Scientist: The target is the KMT5A-like N-lysine methyltransferase of Dysidea avara: MMNTRGAKRSVSASSRSVMNLKREGYKSQSTLPQASRRSGRKCRSMLEKEKLDQWKEKVRLQENLPGLKVVEFEEKGRGVVSSYFIPRGSYVCEYCGKLLTREKALLKEREYESDATVGCYMYYFAFRGEKYCVDATEEDGTLGRLINHSRTFANLKSQGIEVDETPHLIFYATRDIKPEEELLYDYGDRSTASLRVHPWLKS

The starting nanobody, numbered sequentially along its chain, is: QVQLQESGGGLVQAGGSLRLSCVASGRISSSTQMVWFRQAPGKERKFVAAIYSSATAYAESVKGRFTISRDNAKNTVHLQMNSLKPEDTAVYYCHSLNMLSGNDYWGKGTQVTVSS

Computed backbone of the complex, before any changes:
Amino acid sequence: MMNTRGAKRSVSASSRSVMNLKREGYKSQSTLPQASRRSGRKCRSMLEKEKLDQWKEKVRLQENLPGLKVVEFEEKGRGVVSSYFIPRGSYVCEYCGKLLTREKALLKEREYESDATVGCYMYYFAFRGEKYCVDATEEDGTLGRLINHSRTFANLKSQGIEVDETPHLIFYATRDIKPEEELLYDYGDRSTASLRVHPWLKS
Amino acid sequence: QVQLQESGGGLVQAGGSLRLSCVASGRISSSTQMVWFRQAPGKERKFVAAIYSSATAYAESVKGRFTISRDNAKNTVHLQMNSLKPEDTAVYYCHSLNMLSGNDYWGKGTQVTVSS
Repeated sequence: MMNTRGAKRSVSASSRSVMNLKREGYKSQSTLPQASRRSGRKCRSMLEKEKLDQWKEKVRLQENLPGLKVVEFEEKGRGVVSSYFIPRGSYVCEYCGKLLTREKALLKEREYESDATVGCYMYYFAFRGEKYCVDATEEDGTLGRLINHSRTFANLKSQGIEVDETPHLIFYATRDIKPEEELLYDYGDRSTASLRVHPWLKS
Repeated sequence: QVQLQESGGGLVQAGGSLRLSCVASGRISSSTQMVWFRQAPGKERKFVAAIYSSATAYAESVKGRFTISRDNAKNTVHLQMNSLKPEDTAVYYCHSLNMLSGNDYWGKGTQVTVSS
């Protein structure tokens, strides 16, 4: 089921933007009349589960939000923008890399510290009581590692999700984002260890 | 499936105006954004303007000169191009993207040539 192209096209289930229909942006099976705080309505937890299922499928398919592109900034190097509007709550992309336990990641980070040419792409996180890191140091053609930092202007947030018994990190939009607006998240959501190799994060 | 048909391109002198239209063969849903891109010879296709619901956005190079608008009753998007410059010479493409399904469609493009 979750691997069919028909599910991604869901054209036959398309509906209008009227506002119980406002939830159509993610999966309309969860939209029930908003008058139902009662047992018959789809509550926020049911809507969250349907969204999560869609996001897991995007991770499995390595499906980024359409129109993401790399741009070159004069003094900070590469960054990521979109050619399209991104509505608040949209799945954007995964922070891809090698998944490590925290212990292995700390050893790997010491190895990287001896090489001044290596930037910091280690994203530490906790998931269900366990500590992990996604190591994106090696370029793999994916965009998550190219998204830059801003504390003040962040428009993305990361979230851990489990896909096929493995934790993954994904980015989603925390507000509406315009075409050509840079995608940014707060690297403070990572660990203080990564801040030592990115002096611009102190801003 | 949606088909997009651009019109309104042509040759114009610098400082002049053109109005591009893009007619969609099917209904343009509220989850669909409509985008104009342009491609000059030998260059990559570049964003020009977009409309999504009531929100509009423009590339910096056209801001203040170009206006995107939508007529939902006619399934049509327009690009009003004023104060045209030779640098605006390109093939202009209409593009739709449905944010729910991920389906996207491209028009065939219309040539705009601005002579000095």

All structures and effects on binding here are computed, not measured.

In the first trial, binder residues R27, S31 and S101 have no steady target contact. What would you expect R27Y, S31R and S101E to do to binding?

Colleague: Probably nothing. The replacements make no steady contact either. The pose shifts, bringing binder M99 against target L65, Y84 and I86 while binder L97 leaves target P66. The starting design remains the current lead.

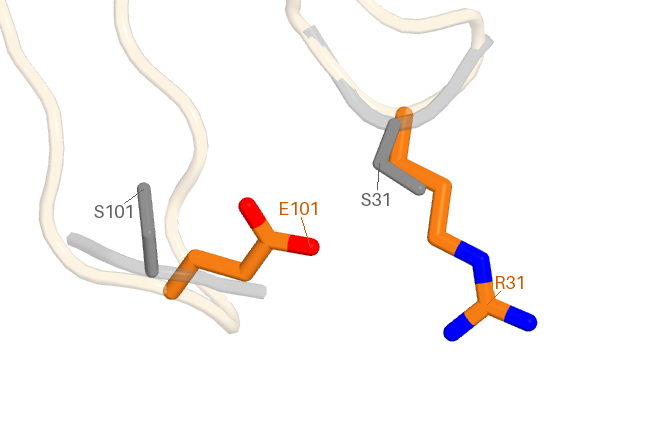
S101E and S31R, with old side chains gray and new ones orange; target residues, blue elsewhere, are too distant to appear. In every panel, a dashed line is a polar contact in that particular model; a bond that most other predictions lack is treated as absent in the text.

Scientist: A57 in CDR2 rests against target F85 and P179, while binder S101 is free. Will the target be bound less tightly after A57I and S101T?

Colleague: Yes, far less tightly, by prediction, so both are dropped. No reliable pose emerges. Isoleucine may be too large for that space, though this trial doesn't separate the mutations.

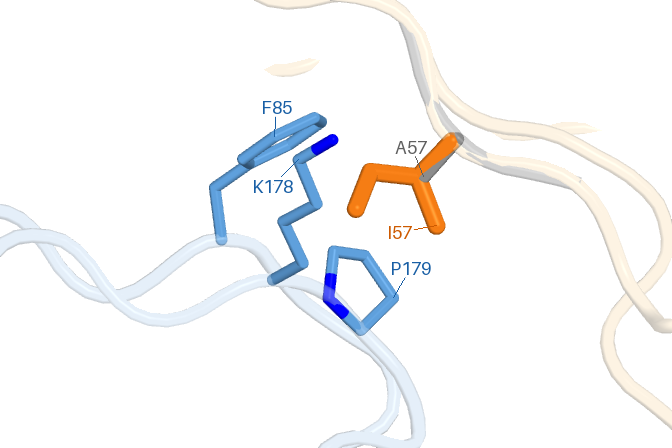
A57I overlaid on the earlier pose, beside target F85, K178 and P179.

Scientist: Binder Q33, V35 and H95 all touch target Y84. H95 hydrogen-bonds to it, and Q33 also touches target F85 and bonds to its backbone. Up, down, or flat: binding after Q33Y, V35W and H95W?

Colleague: Sharply down in the prediction, and the current lead stays. The binder can't be placed with confidence. Three large rings probably crowd Y84 and sacrifice the hydrogen bonds.

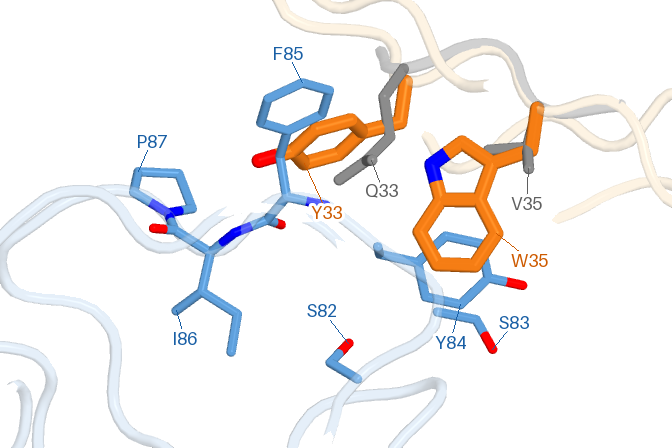
Q33Y and V35W overlaid on the earlier pose, along target S82 to P87.

Scientist: M99 in CDR3 touches target P87, while binder T32 and N103 have no regular partner. Does binding get worse or better with T32I, M99L and N103D?

Colleague: Most likely neither, so none is kept. Leucine still meets P87, and the other two remain unengaged. One hydrophobic side chain seems to stand in for another.

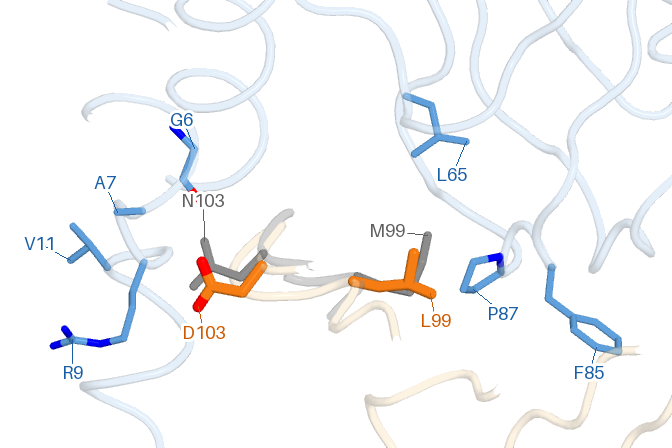
M99L and N103D, with target residues including L65, F85 and P87.

Scientist: Binder Q33 lies against target Y84 and F85, bonding to the latter's backbone, and binder L100 has no steady contact. Do Q33T and L100S weaken or strengthen the grip?

Colleague: They are predicted to weaken it greatly, and are discarded. There is no trustworthy pose to inspect. Threonine may be too short to reach that backbone, but L100S could also contribute.

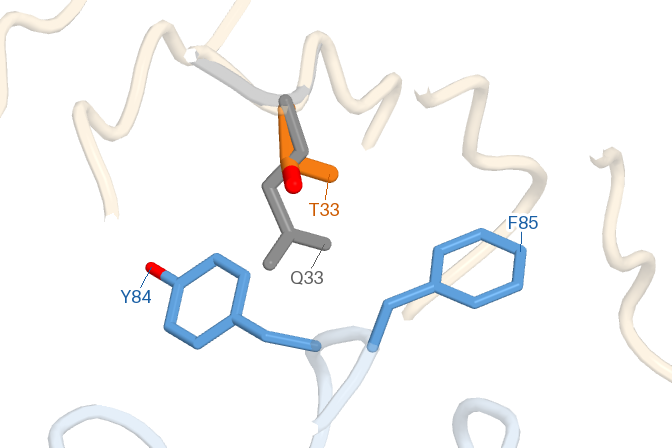
Q33T overlaid on the earlier pose, beside target Y84 and F85.

Scientist: In CDR3, L97 touches target P66 and Y84, while G102 holds nothing. Should I expect L97I and G102F to leave binding intact, or change it?

Colleague: Expect a change for the better, and this becomes the current lead. Binder I97 keeps only Y84, but the new ring at 102 lies against target L65 and P66. Covering that hydrophobic patch, which glycine has no side chain to reach, plausibly helps, although neither mutation is tested alone.

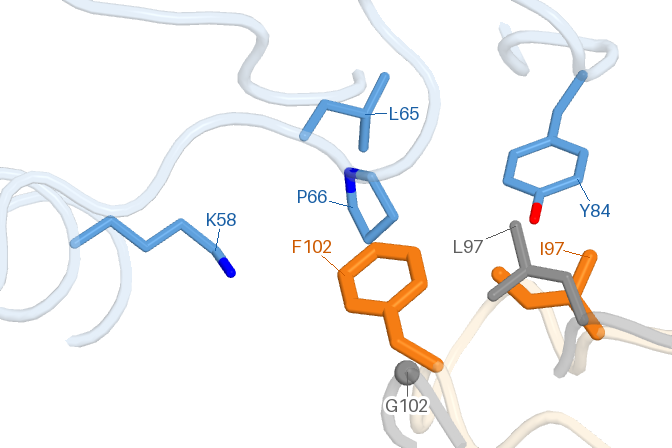
L97I and G102F, with target K58, L65, P66 and Y84.

Scientist: A55 in CDR2 touches target F85, and binder S53 and S101 are unengaged. What would you expect from S53Q, A55T and S101T?

Colleague: Probably weaker binding, so the current lead stands. Binder T55 keeps F85, Q53 stays free, and T101 grazes target K58 and E63. Binder F102 gains contacts, but A50 and A57 lose target F85, and framework F47 loses target E180. Loosening the cover over F85 may outweigh the gain.

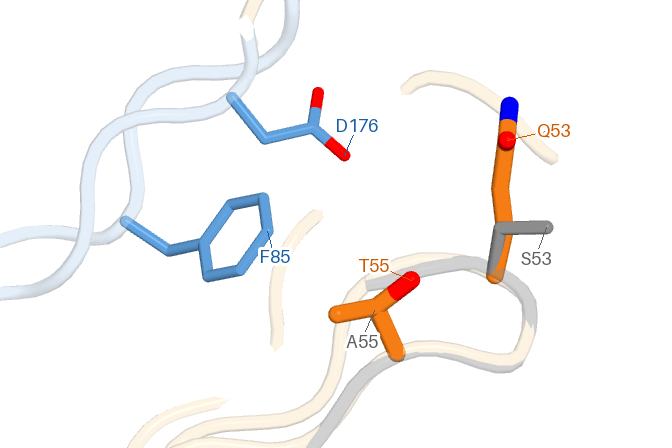
A55T and S53Q, with target F85 and D176.

Scientist: Binder T56 brushes target F85 and K178. Binder H95 and I97 both touch target Y84, the histidine with a hydrogen bond. Will the target be bound less tightly after T56W, H95Y and I97M?

Colleague: Yes, modelled binding is much weaker, and none carries forward. The tryptophan only skims K178, the tyrosine touches Y84 without the hydrogen bond, and the methionine moves to target P66. Binder Q33 and V35 also lose Y84. The fit around that ring appears to come apart, despite new CDR3 contacts with target K58 and E63.

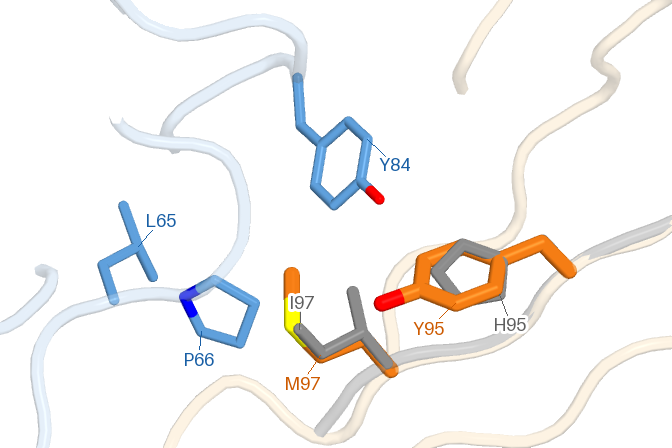
I97M and H95Y, with target L65, P66 and Y84.

Scientist: In CDR3, I97 touches just target Y84, while L100 and S101 lack steady partners. Is binding up, down, or flat after I97F, L100V and S101T?

Colleague: Up, as computed, and all three enter the current lead. The phenylalanine spans target P66 and Y84, while binder V100 and T101 remain unengaged. Binder M99 gains target L65 and binder F102 gains target E63, though framework F37 loses Y84. Broader CDR3 packing may explain the improvement.

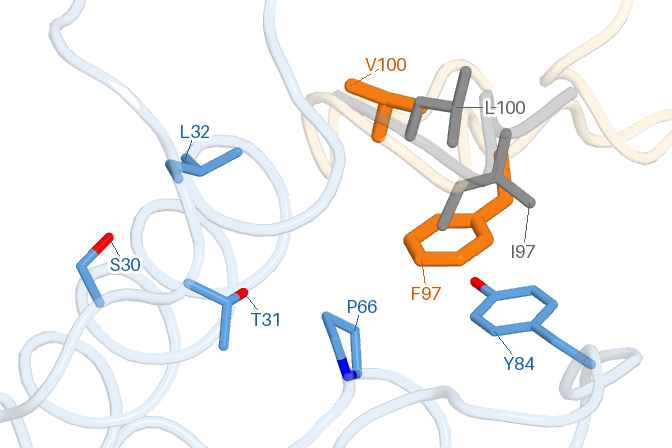
I97F and L100V, with target residues including P66 and Y84.

Scientist: Binder Y52 touches target F85 and P87, binder F97 spans target P66 and Y84, and binder F102 covers target E63, L65 and P66. Does binding get worse or better with Y52S, F97Y and F102L?

Colleague: Far worse, most likely, so they are set aside. Binder Y97 keeps both partners, but the serine loses P87, and the leucine leaves its patch, merely brushing target A13 and S14. Binder M99 also loses L65. The missing rings at 52 and 102 are the likelier causes, in unknown proportion.

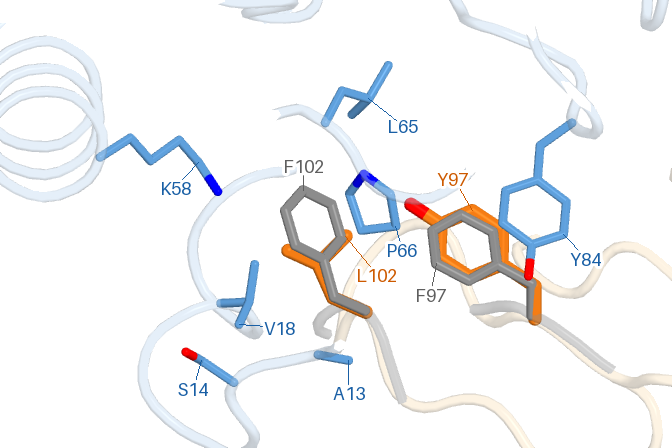
F102L and F97Y, with target A13, S14, L65, P66 and Y84.

Scientist: Binder A57 sits against target F85 and P179, and binder D104 has no steady contact. Should A57V and D104V leave binding intact, or change it?

Colleague: Leave it about intact, by prediction, and the current lead is unchanged. Binder V57 keeps both partners, and binder V104 reaches target P66. Other gains, including a backbone hydrogen bond from binder V100 to target K58, seem offset as binder Q33 and V35 lose target Y84.

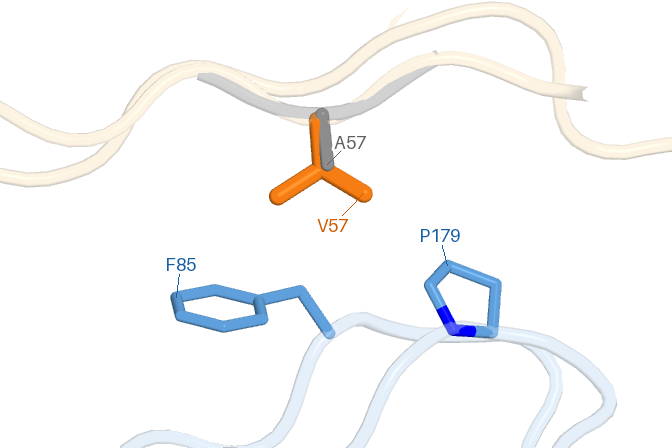
A57V, with target F85 and P179.

Scientist: Again binder A57 touches target F85 and P179, binder F97 touches target P66 and Y84, and binder V100 is free. Do A57V, F97L and V100L weaken or strengthen the grip?

Colleague: They strengthen the predicted grip, giving a new current lead. Binder V57 keeps only F85, and L97 keeps both partners. Binder L100 now lies against target K51 and Q54, while the backbones of L100 and T101 hydrogen-bond to target K58. CDR3 settling against this helix probably outweighs contacts lost elsewhere. Both leucines restore starting residues, and L100 originally had no partner, so its role apparently depends on its surroundings.

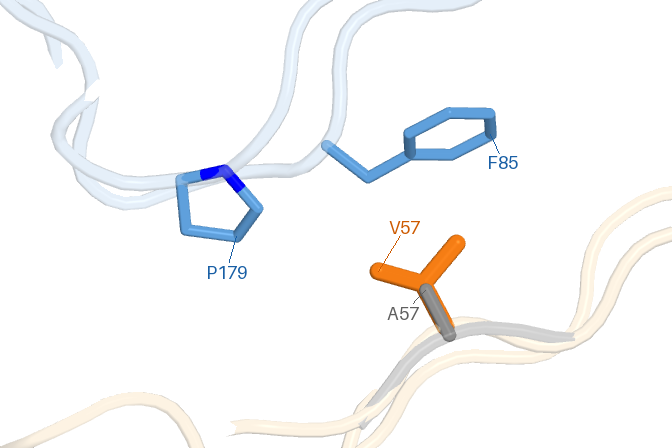
A57V in this variant's pose, with target F85 and P179.

Scientist: Binder L97 contacts target P66 and Y84, while its neighbour N98 holds nothing. What would you expect L97M and N98K to do to binding?

Colleague: Probably weaken it, so neither stays. Methionine keeps both partners and lysine finds none, but binder T101 loses its backbone bond to target K58. That loss may matter, though the contacts don't show which mutation causes it.

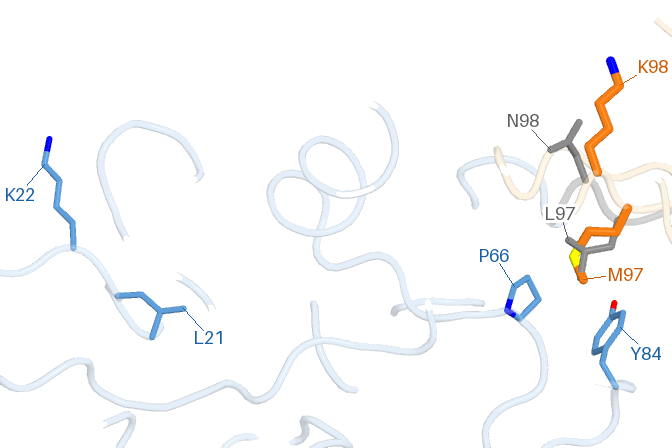
L97M and N98K, with target L21, K22, P66 and Y84.

Scientist: Neither S31 in CDR1 nor N103 in CDR3 has a steady contact. Will the target be bound less tightly after S31T and N103W?

Colleague: No, about equally tightly in the prediction, and the current lead holds. The threonine stays free, and the tryptophan meets target N20, apparently too peripheral a contact to help.

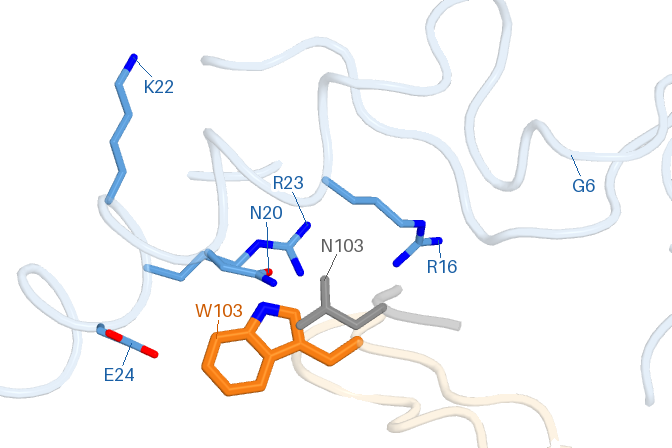
N103W, with target residues including R16, N20 and K22.

Scientist: Binder L100 rests on target K51 and Q54 and bonds through its backbone to target K58, while binder Y105 is unengaged. Up, down, or flat after L100D and Y105T?

Colleague: Predicted binding goes down, and both are rejected. Aspartate keeps the backbone bond but loses the packing, and binder T101 loses its bond to K58. Despite the nearby lysines, no salt bridge appears. This spot seems to prefer a nonpolar side chain, although Y105T may contribute.

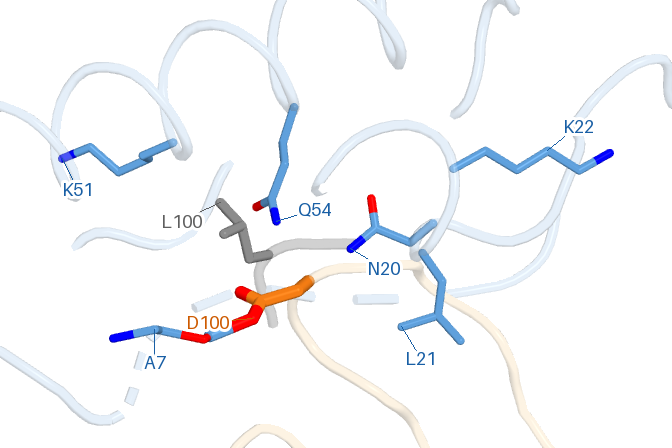
L100D, with target residues including K22, K51 and Q54.

Scientist: Which design comes out best overall?

Colleague: The one produced by A57V, F97L and V100L, which is predicted to bind far better than the start, with a confidently modelled interface. Its net mutations are A57V, S101T and G102F: QVQLQESGGGLVQAGGSLRLSCVASGRISSSTQMVWFRQAPGKERKFVAAIYSSATVYAESVKGRFTISRDNAKNTVHLQMNSLKPEDTAVYYCHSLNMLTFNDYWGKGTQVTVSS

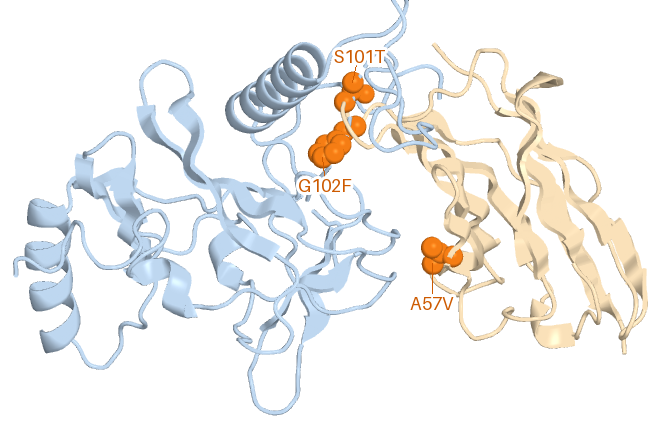
The final complex, with the target pale blue, the binder pale orange and side chains that differ from the start as orange spheres.

Scientist: What does this target want from a binder?

Colleague: The predictions favor a close fit around target Y84 and F85. Binder Q33 and H95 supply the hydrogen bonds, with V35 and F37 against Y84, and Y52 and a small hydrophobic residue at 57 against F85. Leucine at binder 97 bridges target P66 and Y84, and methionine or leucine at 99 covers target P87.

They also favor extending CDR3, with an aromatic ring at 102 over target L65 and P66, leucine at 100 against target K51 and Q54, and backbone bonds from 100 and 101 to target K58. Binder D104 forms a salt bridge with target R5 in the final model, though its contribution is untested.

Since every trial combines mutations, the warnings are inferences: avoid crowding target Y84, replacing binder Q33 or H95, removing the rings at 52 and 102, or placing isoleucine at 57 or aspartate at 100. Extra contacts at the edge bring no predicted gain by themselves.